Editing a minibinder against a Nitrospira DUF3617 family protein

The target is a DUF3617 family protein from Nitrospira sp.

Target sequence: MQIYPCYWVFTIVSTLAFFPVSNSLAEEAIQQGQWRTTEEVLEMVNPLLAPEMIEKRKSTPMTVEFCVRSNSLETLLGVGKDKHGLCEGPINIGMGKISIQRTCTTGLGKSIQKIDGTYTPTRVERIREDTTDTPKGKIHMKTKAVIERIGGECKP

Starting binder: SKAKKILLSLRKKLEKKDGFAPAKEVKRYFKKVIKYLKKNPKNDDTLVEIVNSLLEEEDIYSDDPSEDKRISTEPLKEFIEFLIKKLE

Computed backbone of the complex, before any changes:
């Protein structure tokens, strides 16, 4: 018989904009360990950047390695915290599928975030699209990423 | 310029890495670059925004802190060369 003695502990979250998606207890979508993201730019519009910089960014895949200390896919995807302001919208993660669409109020303007993809406990494949309307014009970024676990222990 | 000297120092440091560099260290260098670019009124604000865009992209795929993230050095070196040429 499982009892929930620490209910109030789950209320200690980011206070500015949290409407966490209610999940089943103990849902573990991904395994902890050392992970790697390889990201490719599919689309990029940025009125603040010179055209040659946009082309360089689009032709240069980026790789990042990092330590995952949570079993939460929301945390890995960076949608469990509001880094730029209040966000509202559905976060649907389950059954190996990711479908996220949120509208965020940021210091730059209204931003629309879409993340679609698939996952296993050790691999995430997702398309992410961010569109922000700013006074200087629309900033748009569409990326494809493979996020995969490459080891059980984090590198030092 | 001091910004260029910082970029040259980072480039030299990246040549000694094993293909990856700590994101925290890279962020520190770029924050210094921004600081000195803002102090010189001749510098184009576009360069500051370009460097900020790189820093924001590094944050896309994980929660803070970024101290244990490592960035592939090859694309980073290409970006550094681009910035150095823009400062010449």

Every structure and binding outcome here comes from prediction, and none is measured.

Round 1 changes P to I at position 75 of the starting binder, the first template. With this edit in the sequence, predicted affinity is much higher. P75, in the binder's fourth helix, rests against target T60 and M62. I75 keeps both and also reaches target K56 and R57, while the pose shifts and binder E74 meets target T60. The larger hydrophobic side chain probably fills this patch better, lying along the carbon stems of the charged residues. This variant becomes the template.

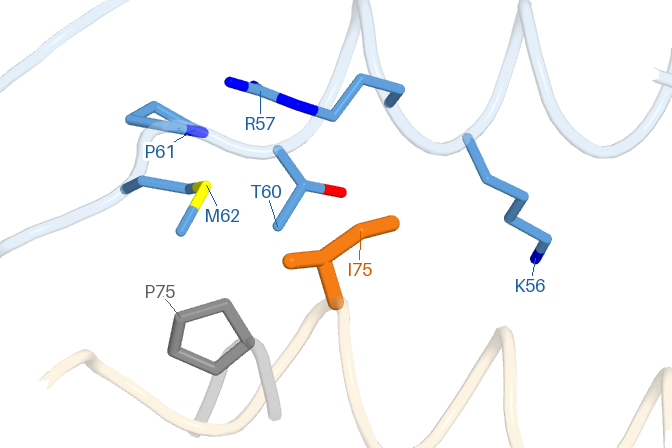
P to I at position 75 beside target K56, R57, T60 and M62, with the old side chain gray, the new one orange and target residues blue. Dashes in these pictures mark polar contacts in a single prediction; some don't hold up in repeat predictions, and the text doesn't count them.

Round 2 makes two loop edits, S to Y at position 62 and D to Y at position 64. Their predicted effect on binding is unfavorable. Binder S62 has no stable partner, and D64 only grazes target T75. In a shifted pose, Y62 lies against target T37, M62 and V64 and hydrogen-bonds to E39. Y64 covers target F66 through V68 and T75, and hydrogen-bonds to the backbone of C67 and R69. These added contacts do not explain the decline, and the template stays.

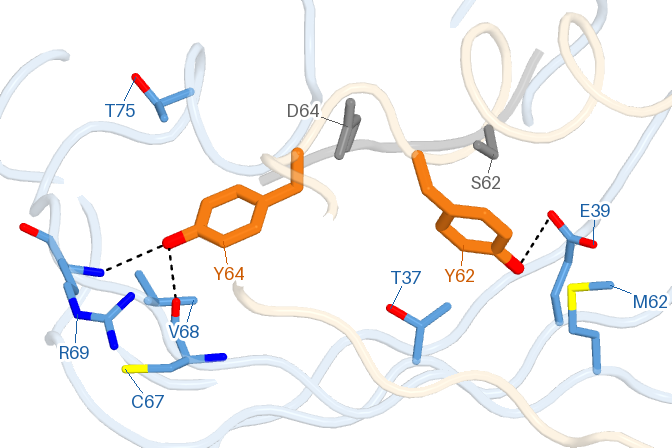
S to Y at position 62 and D to Y at position 64, with target T37, E39, M62, C67, V68, R69 and T75.

Round 3 pairs E to N at position 67 with F to L at position 79. The complex is predicted to be much looser than with the template. Binder loop position 67 makes no lasting contact either way. In the fourth helix, F79 leans on target M53 and R57, whereas L79 holds neither. The pose moves, and the binder also loses contacts with target N46, K56 and L108. Losing the aromatic ring is a plausible cause, though the edits are not separated. Both are dropped.

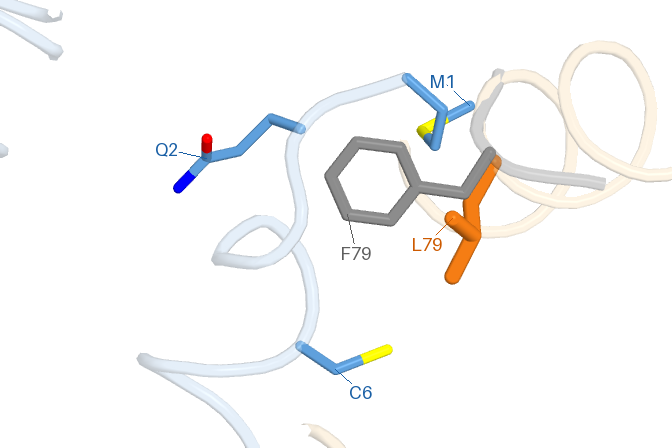
F to L at position 79, with the old binder overlaid on the new pose and target M1, Q2 and C6 drawn.

Round 4 combines D to N at position 63 and S to D at position 72. In predicted binding, the variant is severely impaired. Binder D63 is a loop residue with no regular partner. S72, in the second strand, pairs backbone to backbone with target T63 and makes a further hydrogen bond to that residue's backbone. The variant cannot be placed reliably, so its contacts are unknown. A charge may sit badly beside the strand pairing, but either edit could be responsible. Neither is kept.

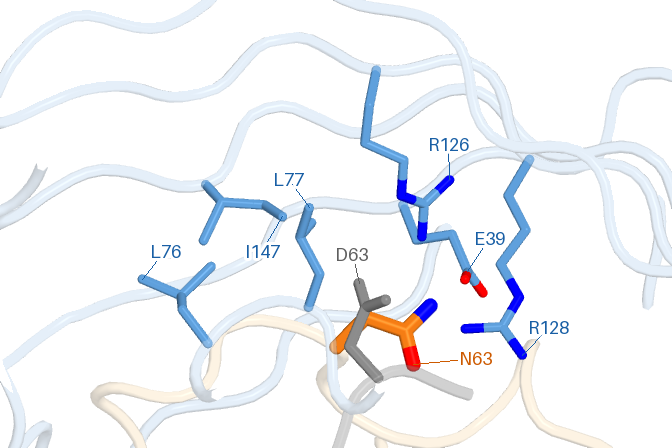
D to N at position 63, with the variant overlaid on the earlier pose near target E39, L76, L77, R126 and R128.

Round 5 swaps E to K at position 57. Once it is in place, computed affinity is far lower. In the template, this binder loop glutamate forms a salt bridge with target R57. The lysine, in a shifted pose, bridges to target E39 instead but comes close to the positive R128. The nearby arginines appear to suit an acid better, so E57 stays.

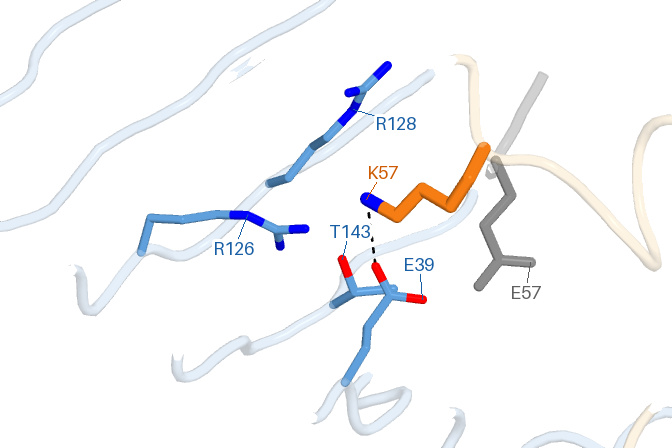
E to K at position 57, with the old binder overlaid on the new pose near target E39, R126 and R128.

Round 6 tries Y to R at position 61. The modelled effect on binding is unfavorable. Binder Y61, also in the loop, has no consistent contact with the target. R61 gains a salt bridge to target E39 but approaches target R57. Repulsion may outweigh the new bridge, or the tyrosine may help shape the loop. The template is unchanged.

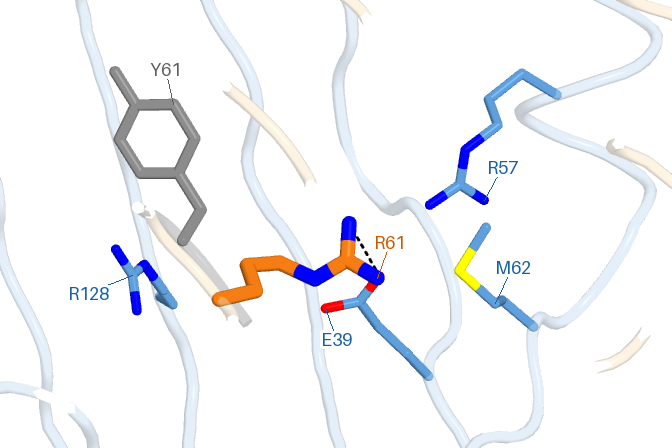
Y to R at position 61, with the old binder overlaid on the new pose near target E39, R57, M62 and R128.

Round 7 changes S to A at position 72. The predicted complex is far looser than the template's. Binder S72 is hydrogen-bonded to target T63, while A72 has no lasting contact and the binder takes a different pose. Alanine lacks only the hydroxyl, which suggests that this group helps hold the strands in register. That would also fit the result with aspartate in round 4. S72 is retained.

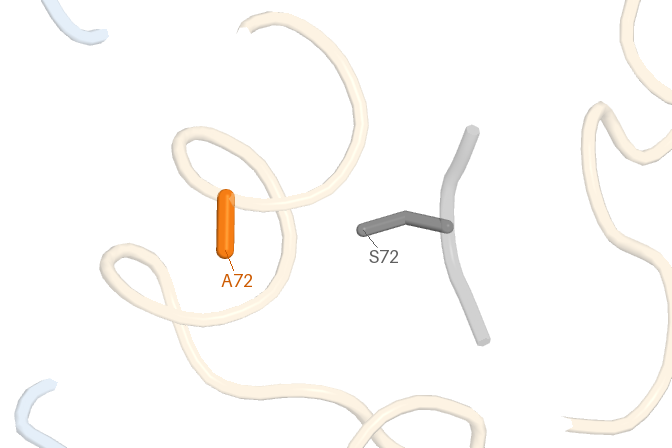
S to A at position 72, with the old binder overlaid on the new pose and no target residue near enough to draw.

Round 8 brings F to W at position 20 together with L to V at position 54. Binding, as modelled, is badly impaired. F20, in the binder's first strand, lies over target T63 and E65, while L54, in the third helix, has no stable target contact. No dependable pose emerges for the variant. Tryptophan might crowd the interface, or valine might weaken the helix, and the pair cannot distinguish these possibilities. Both edits are discarded.

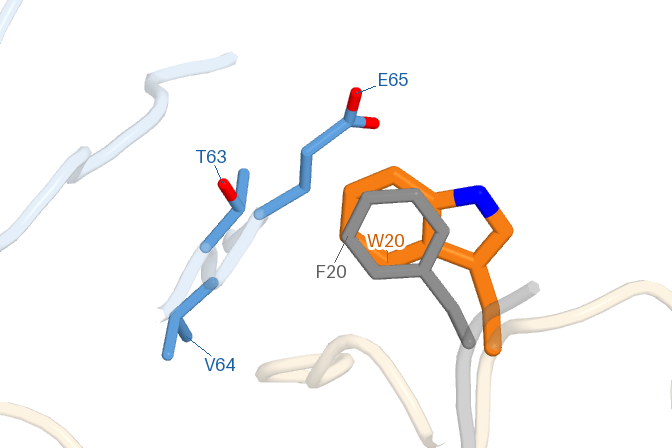
F to W at position 20, with target T63, V64 and E65.

Round 9 joins Y to N at position 61 with F to E at position 79. With both in the sequence, expected affinity is lower. Binder N61 only brushes target K83. E79 still touches target M53 but loses the contact F79 has with R57. Binder S72 also gives up a hydrogen bond to the backbone of target T63, and I75 leaves target K56. An acid is probably a poor partner for methionine, although the loss of Y61 may contribute too. The template stands.

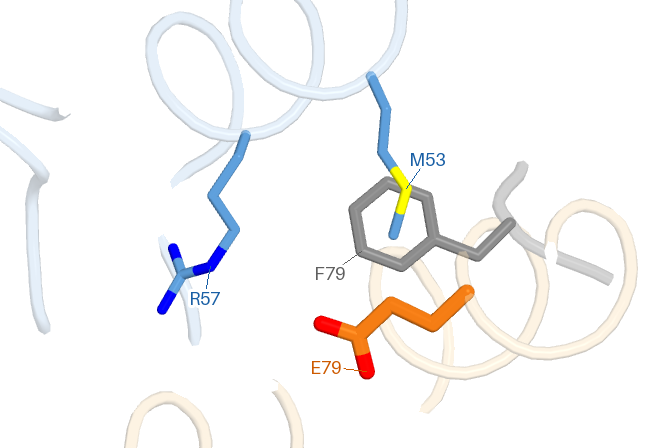
F to E at position 79, with target M53 and R57.

Round 10 makes S to V at position 62 and R to K at position 70. The computed effect on binding is strongly unfavorable. Binder V62 skims target L76 and G78, where serine has no stable contact. In the second strand, K70 preserves the backbone pairing with target E65 but lacks R70's salt bridge to it, and S72 loses a hydrogen bond to the target backbone. Arginine's reach may matter, though the valine is not ruled out. Neither edit carries forward.

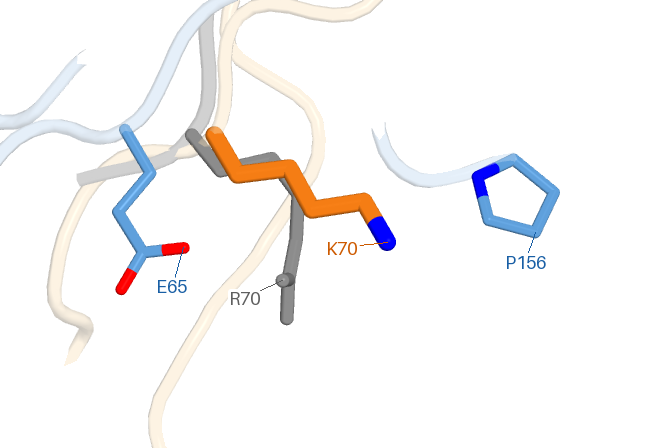
R to K at position 70, with target E65 and P156.

Round 11 changes E to Q at position 78. The complex is expected to be much looser than with the template. Both side chains lie against target K56 from the binder's fourth helix, so the contacts alone do not account for the drop. Removing a negative charge beside that lysine is a reasonable explanation. E78 stays.

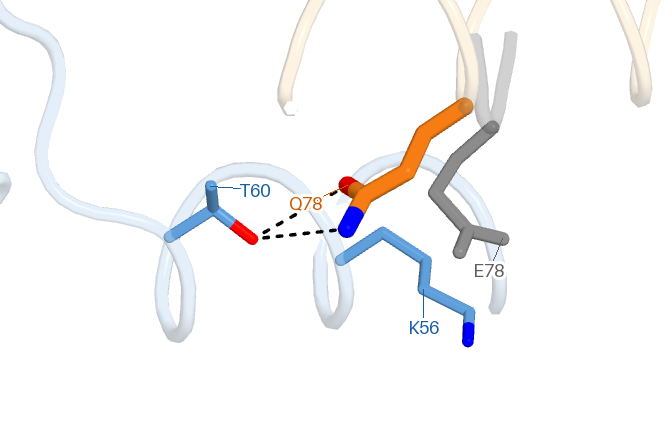
E to Q at position 78, with target K56 and T60.

Round 12 trims I to V at position 75. In the prediction, binding is heavily impaired. Binder V75 still touches target R57 and T60 but no longer reaches K56 or M62, and a new salt bridge from binder E74 to target K56 does not compensate. As in round 1, the patch seems to need isoleucine's extra bulk. I75 remains.

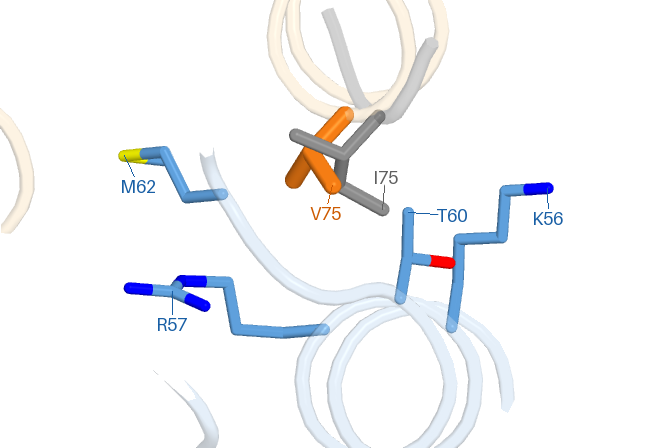
I to V at position 75, with target K56, R57, T60 and M62.

Round 13 shortens E to D at position 49, in the third helix. With this edit, predicted affinity is higher. Binder E49 lies along target K136 and forms a salt bridge with it. D49 keeps the bridge and touches target L108, while binder D45 gains its own bridge to K136. The shorter acid may let the lysine settle between the aspartates. This variant is the new template.

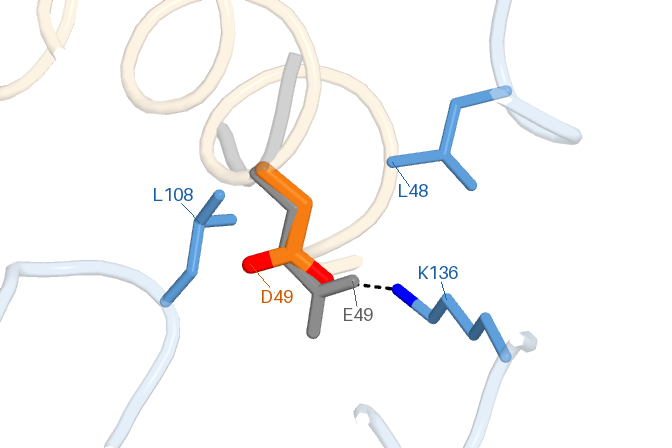
E to D at position 49, with the old binder overlaid on the new pose near target L48, L108 and K136.

Round 14 introduces P to Y at position 65 and F to Y at position 82. The predicted effect on binding is favorable. In the binder loop, P65 hardly meets target R69, whereas Y65 spreads over target F66 through V68, T75 and L76 and hydrogen-bonds to the L76 backbone. In the fourth helix, Y82 keeps F82's contacts with target L49 and M53 and adds A50, hydrogen-bonding to its backbone. Binder E58 gains a hydrogen bond to target Q113 and D68 meets target C67, while S66 loses its bond to target R69. Each tyrosine offers a ring for a largely hydrophobic patch and a hydroxyl for nearby backbone, so either or both may help. Both enter the template.

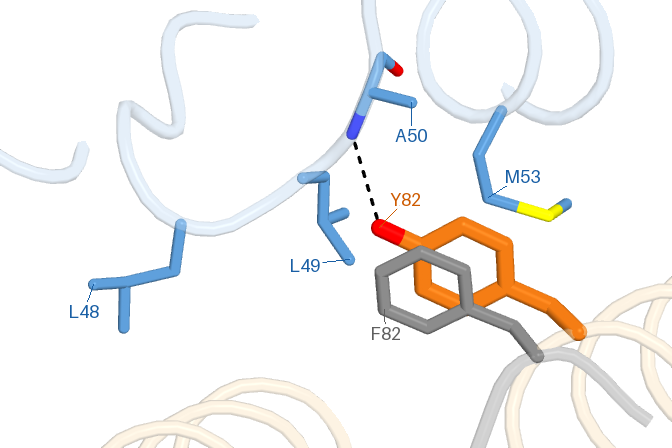
F to Y at position 82, with target L48, L49, A50 and M53.

Round 15 changes F to H at position 20. The modelled complex is about as tight as the template's. Binder H20 only grazes target T63 and E65, which F20 covers, and binder E58 loses its hydrogen bond to target Q113. Close packing at position 20 therefore seems to contribute little. The template keeps F20.

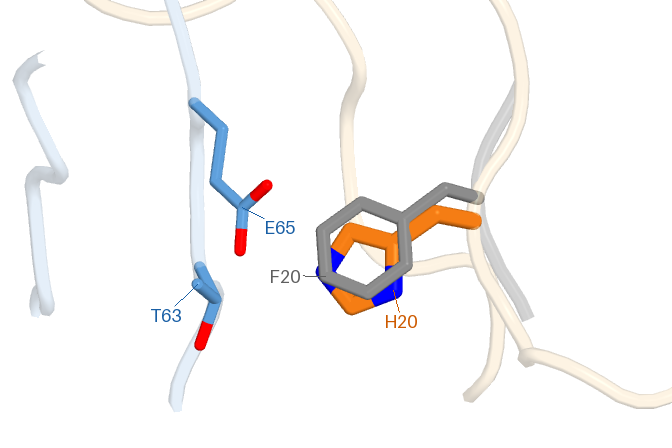
F to H at position 20, with target T63 and E65.

The best design overall comes from round 14 and carries D49, Y65, I75 and Y82. It is predicted to bind far better than the start, with a confidently modelled interface.

Final binder: SKAKKILLSLRKKLEKKDGFAPAKEVKRYFKKVIKYLKKNPKNDDTLVDIVNSLLEEEDIYSDDYSEDKRISTEILKEFIEYLIKKLE

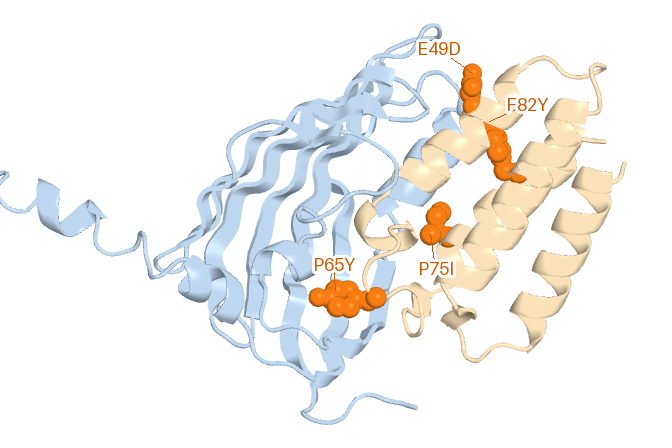
The whole final complex, with the target pale blue, the binder pale orange and side chains that differ from the start as orange spheres.

Against this target, the predictions favor a binder strand paired with target T63 to E65, with serine at binder position 72 and probably arginine at 70. In the adjoining helix they favor isoleucine at 75, spanning target K56, R57, T60 and M62, and probably phenylalanine at 79 against target M53. They favor acids facing the target's positive residues: binder D49 at K136, E57 at R57 and E78 at K56. Tyrosines at binder positions 65 and 82 are favored as a pair, while position 20 tolerates histidine. The predictions argue against a smaller side chain at 75, losing the hydroxyl at 72, neutralizing 78, and placing positive charge at 57 or 61 near the target's arginines. Extra contacts alone do not ensure a predicted gain, as the paired tyrosines at 62 and 64 show.